Client: The target is UPF0146 protein MTH_1000 from Methanothermobacter thermautotrophicus.

Target sequence: MWNDLAVYIIRCSGPGTRVVEVGAGRFLYVSDYIRKHSKVDLVLTDIKPSHGGIVRDDITSPRMEIYRGAALIYSIRPPAEIHSSLMRVADAVGARLIIKPLTGEDIVTERKMKLVNYGRTYFYEYIAEVRSR

Starting nanobody sequence: ELQLVESGGGLVQAGGSLTVSCAASGFTFSYYAMHWSRQAPGKERELVATIGANGSTYYADTVKGRFTISRDNAKNTLYLQMNSLKPEDTAMYYCARGDYARGGGGYWGQGTQVTVSG

The two are predicted to dock like this:
């Protein structure tokens, strides 16, 4: 189940691209899987990092250089009060956003996120509208 | 089922330009990040450029500013535009789907040879 989330993230991001996990906490299964099975540039953030491999950052008052150029931002079971901040940052940098909520939890964002079923898991996904390049 | 077919390689003079292409089939192309890697004789395969499903890009330092990766989702085709070519760009160029980035048993095509003389 957590492998499926990790595999989905890998398929969307590709080697060398930046991926940011917001609110890493002490649950490292997904990030460890991604690092083991891909060459994405994975950065873990948390407001209260559990160890030196996690960058301190508050997504409600973000250091934007962490997120600039990111292909994908994801958060696992984030508190509802940061859902809008996640979307705002993803929108600002053009990153795909993935939120894996608590079971049955509503997503609290200004724009709708799409429910995605993948393998034996589900999550919400937001992709900014297509822009001229 | 899954197929990646590179084309467009050839012989080019130093300072010249060349575009290589990769035709993809057997999967939903727009869902996946794609990348180009290259391998010169006697050297390890190295990542050249990546384009994410959202269009974000990554370039190796050795090609940054000279190469442009792009994709056409309607045609299931990945491109690499190579400008200001140098002899050290001579290699077999491979496209790959981004979830197979670790070398070995990954899915990529037969490759297309780019030779820069000069």
């Amino acid at each position: 189940m957590w492998n499926d989330l990790a595999v989905y993230i890998i398929r969307c991001s590709g080697p060398g691209t930046r991926v940011v996990e917001v609110g890493a906490g002490r649950f490292l299964y997904v990030s460890d899987y991604i690092r083991k099975h891909s060459k994405v540039d994975l950065v873990l953030t948390d407001i209260k990092p559990s160890h030196g491999g996690i960058v301190r950052d508050d997504i409600t008052s973000p250091r934007m250089e962490i997120y600039r150029g990111a292909a994908l931002i994801y958060s696992i079971r984030p508190p509802a009060e940061i859902h809008s901040s996640l979307m705002r940052v993803a929108d600002a940098v053009g990153a795909r956003l993935i939120i894996k909520p608590l079971t049955g939890e509503d997503i609290v964002t200004e724009r709708k996120m799409k429910l995605v079923n993948y393998g034996r898991t589900y999550f919400y996904e937001y992709i900014a509208e297509v822009r001229s390049r | 089922e899954l197929q990646l077919v590179e084309s467009g390689g050839g012989l080019v003079q130093a300072g010249g330009s060349l575009t290589v292409s990769c035709a993809a089939s057997g999967f939903t192309f727009s869902y996946y990040a794609m990348h180009w890697s290259r391998q010169a004789p006697g050297k390890e395969r190295e990542l050249v450029a990546t384009i994410g499903a959202n269009g974000s890009t990554y370039y190796a330092d050795t090609v940054k500013g000279r190469f442009t990766i792009s994709r056409d989702n309607a045609k299931n085709t990945l491109y690499l535009q190579m400008n200001s070519l140098k002899p050290e760009d001579t290699a077999m160029y491979y496209c790959a789907r981004g979830d197979y980035a670790r070398g070995g048993g990954g899915y990529w095509g037969q490759g297309t040879q780019v030779t820069v003389s000069g």

The structures and binding changes we discuss are computational predictions, not experimental observations.

In the first trial, numbering each chain sequentially, does the binder's T50D and A101W variant enhance binding to the target?

Consultant: No, it reduces predicted binding. It adds an acidic group to CDR2 and a bulky aromatic to CDR3, two of the nanobody's binding loops. Neither it nor the starting design is placed reliably on the target, so no contact explains the loss.

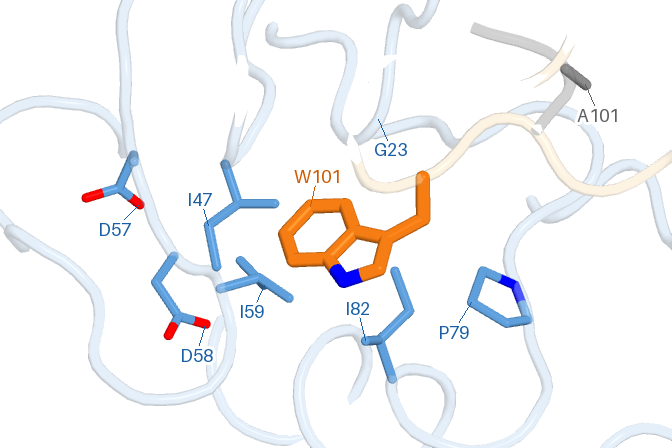
Binder substitution A101W near target I47, D58 and P79, with the old binder laid onto the new pose, the old side chain gray, the new one orange and target residues blue. Only one of the repeated predictions is pictured each time, with dashes for its possible hydrogen bonds; the text follows the consensus of the predictions, so the two can differ.

Client: What does Y32D do to binding?

Consultant: It is predicted to weaken binding. In CDR1, a broad aromatic ring gives way to a short, charged side chain that is costly to bury. That may matter, but the binder's placement remains uncertain.

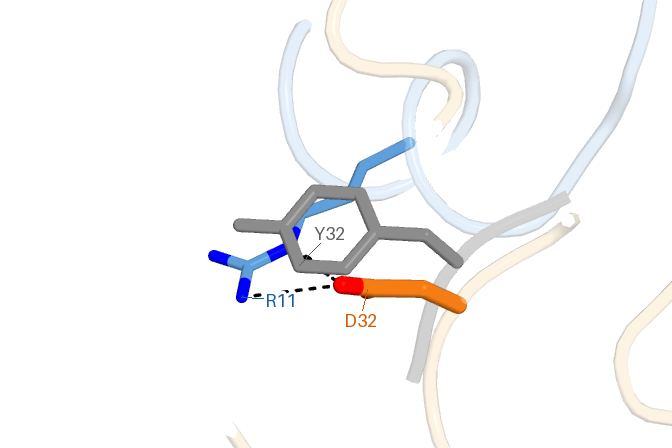
Binder substitution Y32D with target R11.

Client: Is the Y32F and G98Y variant worse at binding than the best design so far?

Consultant: No, they're comparable in the predictions. Binder position 32 keeps its ring and loses only a hydroxyl, while position 98 in CDR3 gains a ring. The pair seems tolerated, but it yields no dependable binding mode and is not kept.

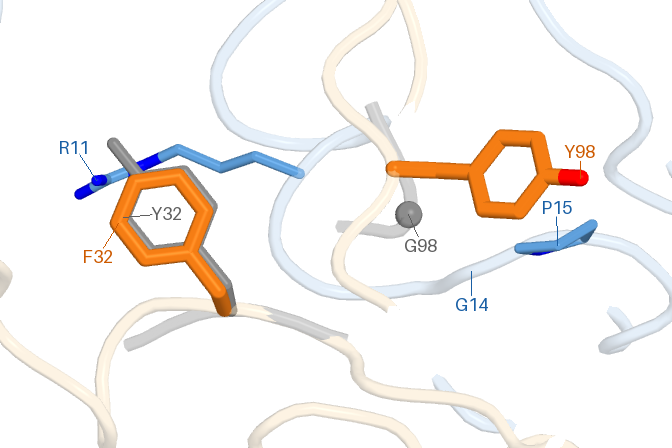
Binder substitutions G98Y and Y32F with target R11, G14 and P15.

Client: Tell me what A33G does to affinity for the target.

Consultant: It lowers the predicted affinity. Glycine removes a methyl group and frees the backbone, which could loosen CDR1, though there are no trustworthy contacts to check that against.

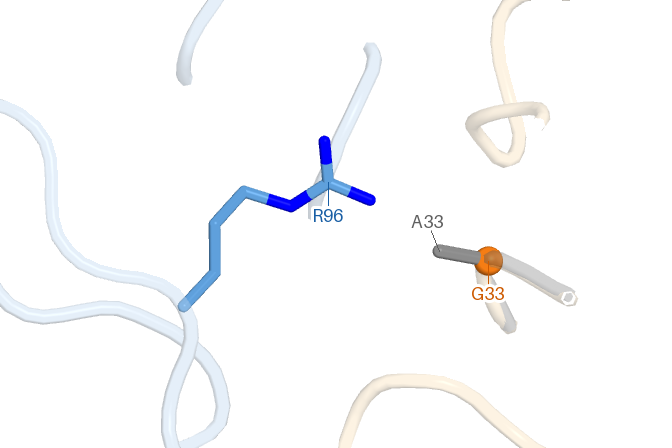
Binder substitution A33G with target R96, the old binder overlaid on the new pose.

Client: Would T50M with N54T be a gain or a loss for binding?

Consultant: A predicted loss. CDR2 receives a long, flexible, nonpolar side chain at 50 and trades an amide for a branched alcohol at 54. With the docking unresolved, I can't assign the loss to either.

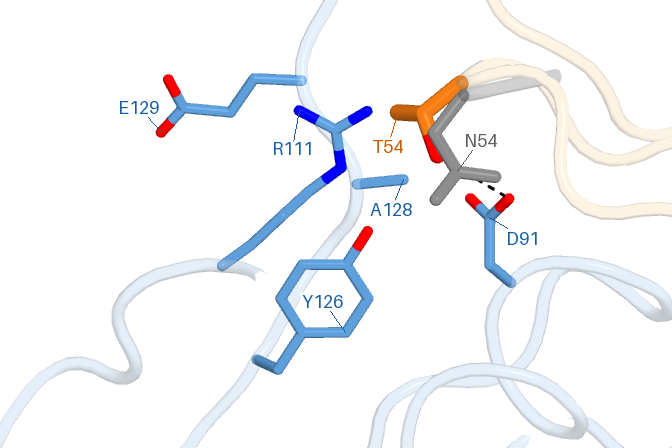
Binder substitution N54T near target D91, R111 and Y126, the old binder overlaid on the new pose.

Client: Say whether G98R raises binding.

Consultant: It doesn't; it lowers computed binding. A long, positive side chain replaces glycine near the base of CDR3 and might disturb the loop, but the complex is too uncertain to show a cause.

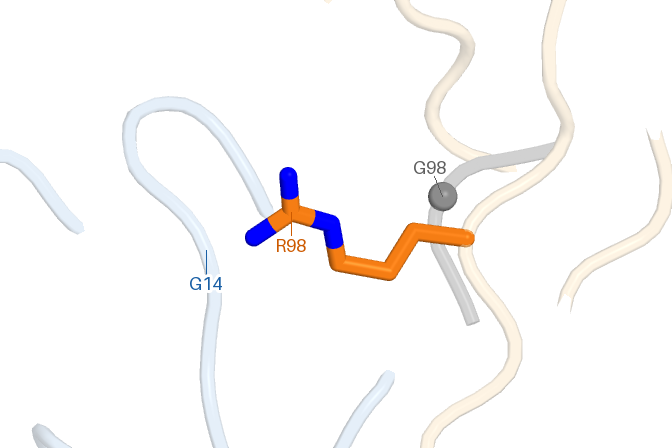
Binder substitution G98R with target G14, the old binder overlaid on the new pose.

Client: Does combining Y32D with T50Y enhance binding?

Consultant: No, it is expected to reduce binding. Y32D is already unfavorable alone, and a tyrosine at binder position 50 neither rescues it nor settles the nanobody on one site.

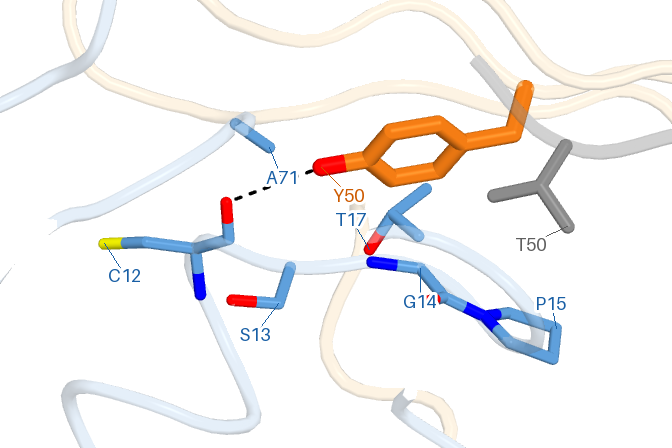
Binder substitution T50Y with target S13, G14, P15 and T17.

Client: What does G105Y do to binding?

Consultant: It weakens modelled binding. A large ring replaces a flexible CDR3 glycine, and no well-defined interface emerges to tell us what that ring meets.

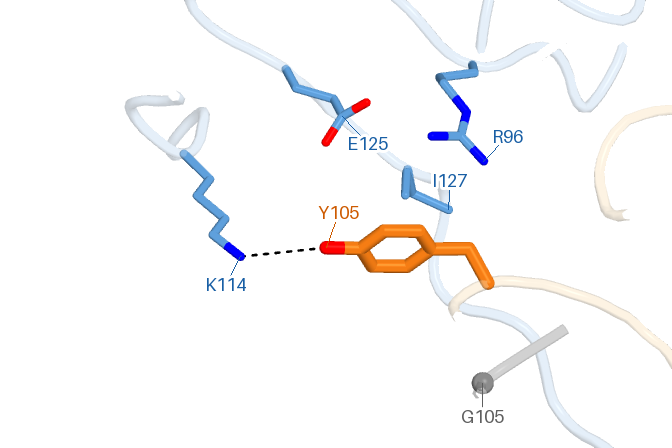
Binder substitution G105Y near target R96, K114, E125 and I127, the old binder overlaid on the new pose.

Client: Is the T50I and R102H variant worse at binding than the best design so far?

Consultant: Yes, it's predicted to be worse. Isoleucine keeps threonine's branching at binder position 50 but lacks its hydroxyl, and histidine removes most of the positive charge at 102. Either could contribute, as the contacts are again unresolved.

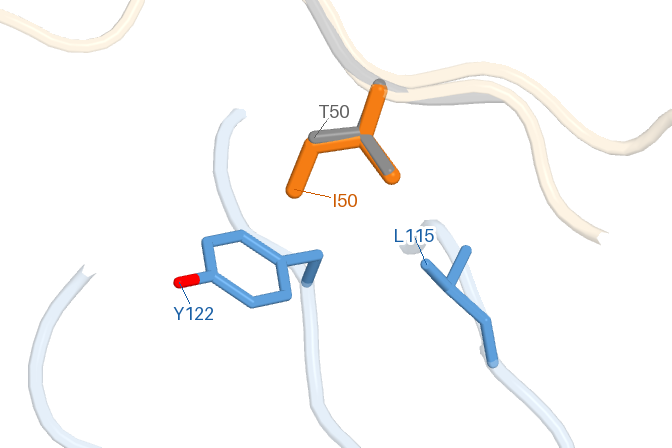
Binder substitution T50I with target L115 and Y122, the old binder overlaid on the new pose.

Client: Would H35F with T50H be a gain or a loss?

Consultant: A loss in predicted binding. Both side chains grow, on neighboring strands of the binder, so crowding is conceivable, though no reliable complex supports that. The starting sequence is still the best design so far.

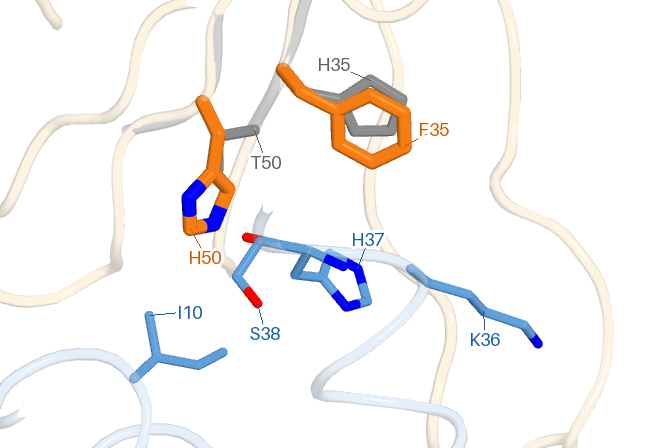
Binder substitutions T50H and H35F near target I10, K36, H37 and S38, the old binder overlaid on the new pose.

Client: Say whether G52A with G104D raises binding.

Consultant: It does, and the predicted gain is large. The nanobody now takes up a well-defined position, with its A52 in CDR2 resting against target S13 at the end of a helix. Binder D104 in CDR3 makes no consistent contact with the target.

The new methyl group may fill a small space, and replacing two glycines may stiffen their loops. Because the substitutions arrive together, neither gets sole credit. Both are carried forward.

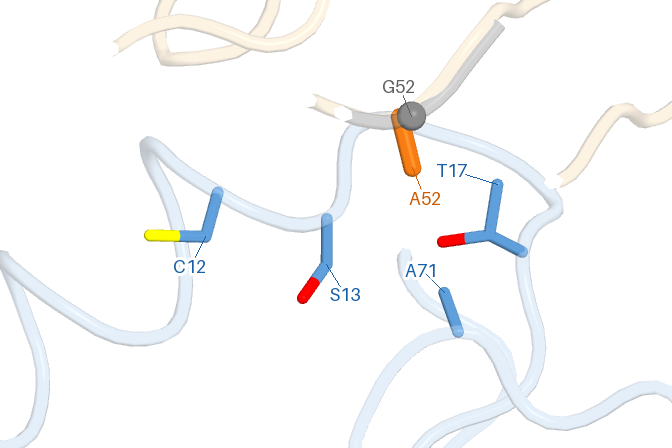
Binder substitution G52A with target C12, S13, T17 and A71.

Client: Does adding A52E and Y58Q to that design enhance binding?

Consultant: No, it sharply reduces predicted binding. Beforehand, binder A52 sits against target S13, and binder Y58 lies on target loop residues G16 and T17. Afterwards, the nanobody has no dependable placement.

Glutamate is plausibly too large and too charged for the space alanine occupies, and glutamine lacks tyrosine's flat surface for covering a glycine-containing loop. Either or both could be responsible, and A52 and Y58 stay.

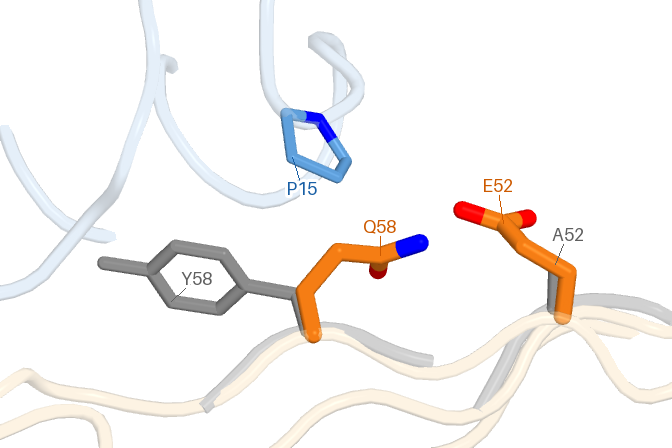
Binder substitutions Y58Q and A52E with target P15, the old binder overlaid on the new pose.

Client: What does Y31Q do to binding?

Consultant: It strengthens predicted binding. In CDR1, the tyrosine leans against target R11, whereas the glutamine forms a hydrogen bond with it. An amide oxygen is a good acceptor for arginine's donors, so a directed polar contact probably suits this spot better than a ring does. Q31 joins the best design so far.

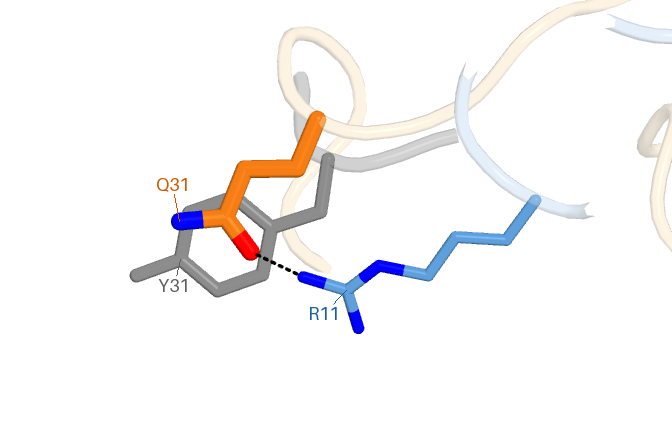
Binder substitution Y31Q with target R11.

Client: Is the S56I and G105Y variant worse at binding than the best design so far?

Consultant: No, it's predicted to be better. In CDR2, binder S56 hydrogen-bonds to the backbone of target A70 and touches target A71. Isoleucine gives up that bond while staying against A71, and binder N54 loses its packing with the same residue. In CDR3, G105 has no stable target contact, while Y105 just grazes target K39.

A larger nonpolar surface beside an alanine may repay those losses, but the contacts don't fully explain the gain. G105Y alone is unfavorable in the starting design, yet that different background doesn't isolate its role here. Both substitutions are kept.

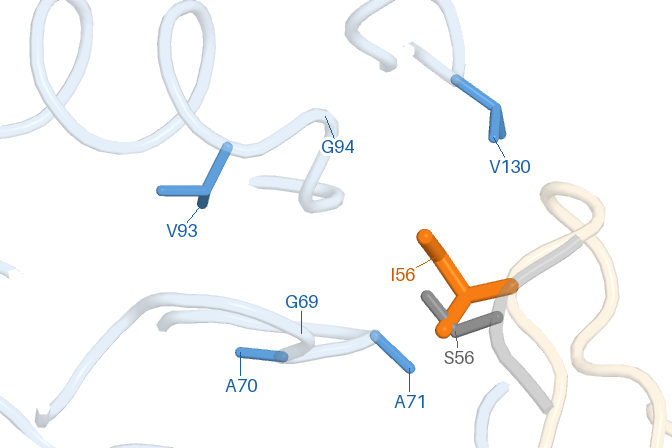
Binder substitution S56I with target G69, A70, A71 and G94.

Client: Tell me what Q31V with H35V does to affinity.

Consultant: It leaves predicted affinity about unchanged. Binder V31 replaces the hydrogen bond to target R11 with simple packing, and binder V35 meets target P15 as the histidine does. Elsewhere, binder I56 gains contact with target A70, and binder D99 with target I10. The added packing may offset the lost bond. With no clear advantage to the pair, Q31 and H35 stay.

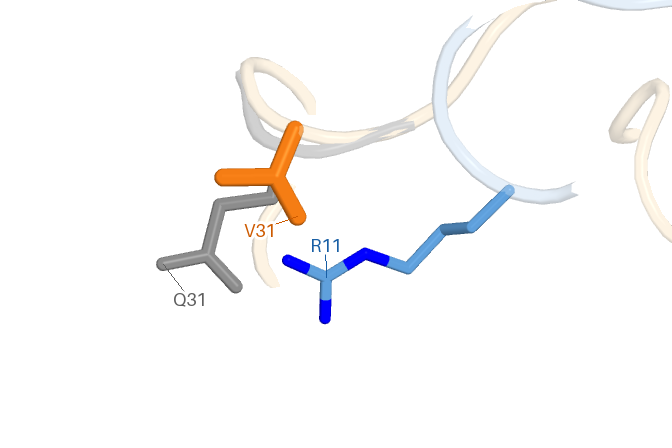
Binder substitution Q31V with target R11.

Client: Which design is best overall?

Consultant: The one carrying Y31Q, G52A, S56I, G104D and G105Y. It is predicted to bind far better than the starting design, with a confidently modelled interface.

Final sequence: ELQLVESGGGLVQAGGSLTVSCAASGFTFSQYAMHWSRQAPGKERELVATIAANGITYYADTVKGRFTISRDNAKNTLYLQMNSLKPEDTAMYYCARGDYARGDYGYWGQGTQVTVSG

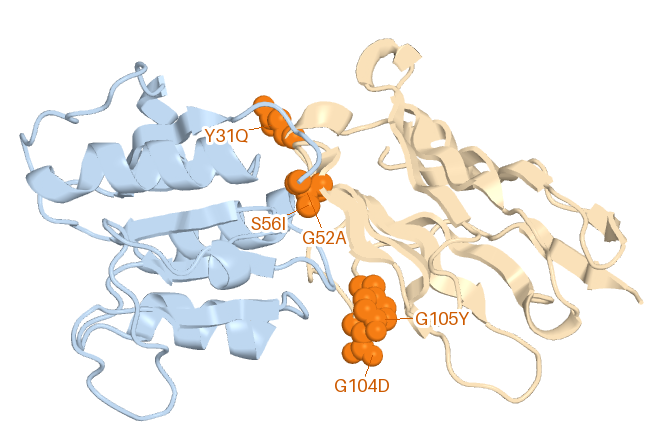
The whole final complex, with the target pale blue, the binder pale orange and the side chains that differ from the start as orange spheres.

Client: What does this target want from a binder?

Consultant: The predictions favor a grip, mostly by CDR1 and CDR2, on the helix end and loop from target R11 to T17. Around target R11, they favor a hydrogen-bonding side chain such as glutamine at binder position 31, although valine is tolerated alongside H35V. Binder Y32 and D99 also lie against that arginine. Binder A33 and A53 make backbone-to-backbone hydrogen bonds with target R11 and C12 respectively, while the small binder residues A33 and A52 fit against target S13.

Target P15 is met by binder H35, framework L47 and T50, which also hydrogen-bonds to its backbone. The ring of binder Y58 covers target G16 and T17. Nearby, polar binder N54 bonds to the backbone of target A71 and G94, and nonpolar binder I56 rests on A71.

In the binder, the predictions argue against aspartate at 32, glycine at 33 and arginine at 98, at least in the starting background, and strongly against pairing glutamate at 52 with glutamine at 58. Every replacement of T50 also fares worse, though always beside a second substitution. Overall, they favor small side chains where the backbones meet, threonine and an aromatic ring along the proline-containing loop, and polar partners for the target's arginine and exposed backbone.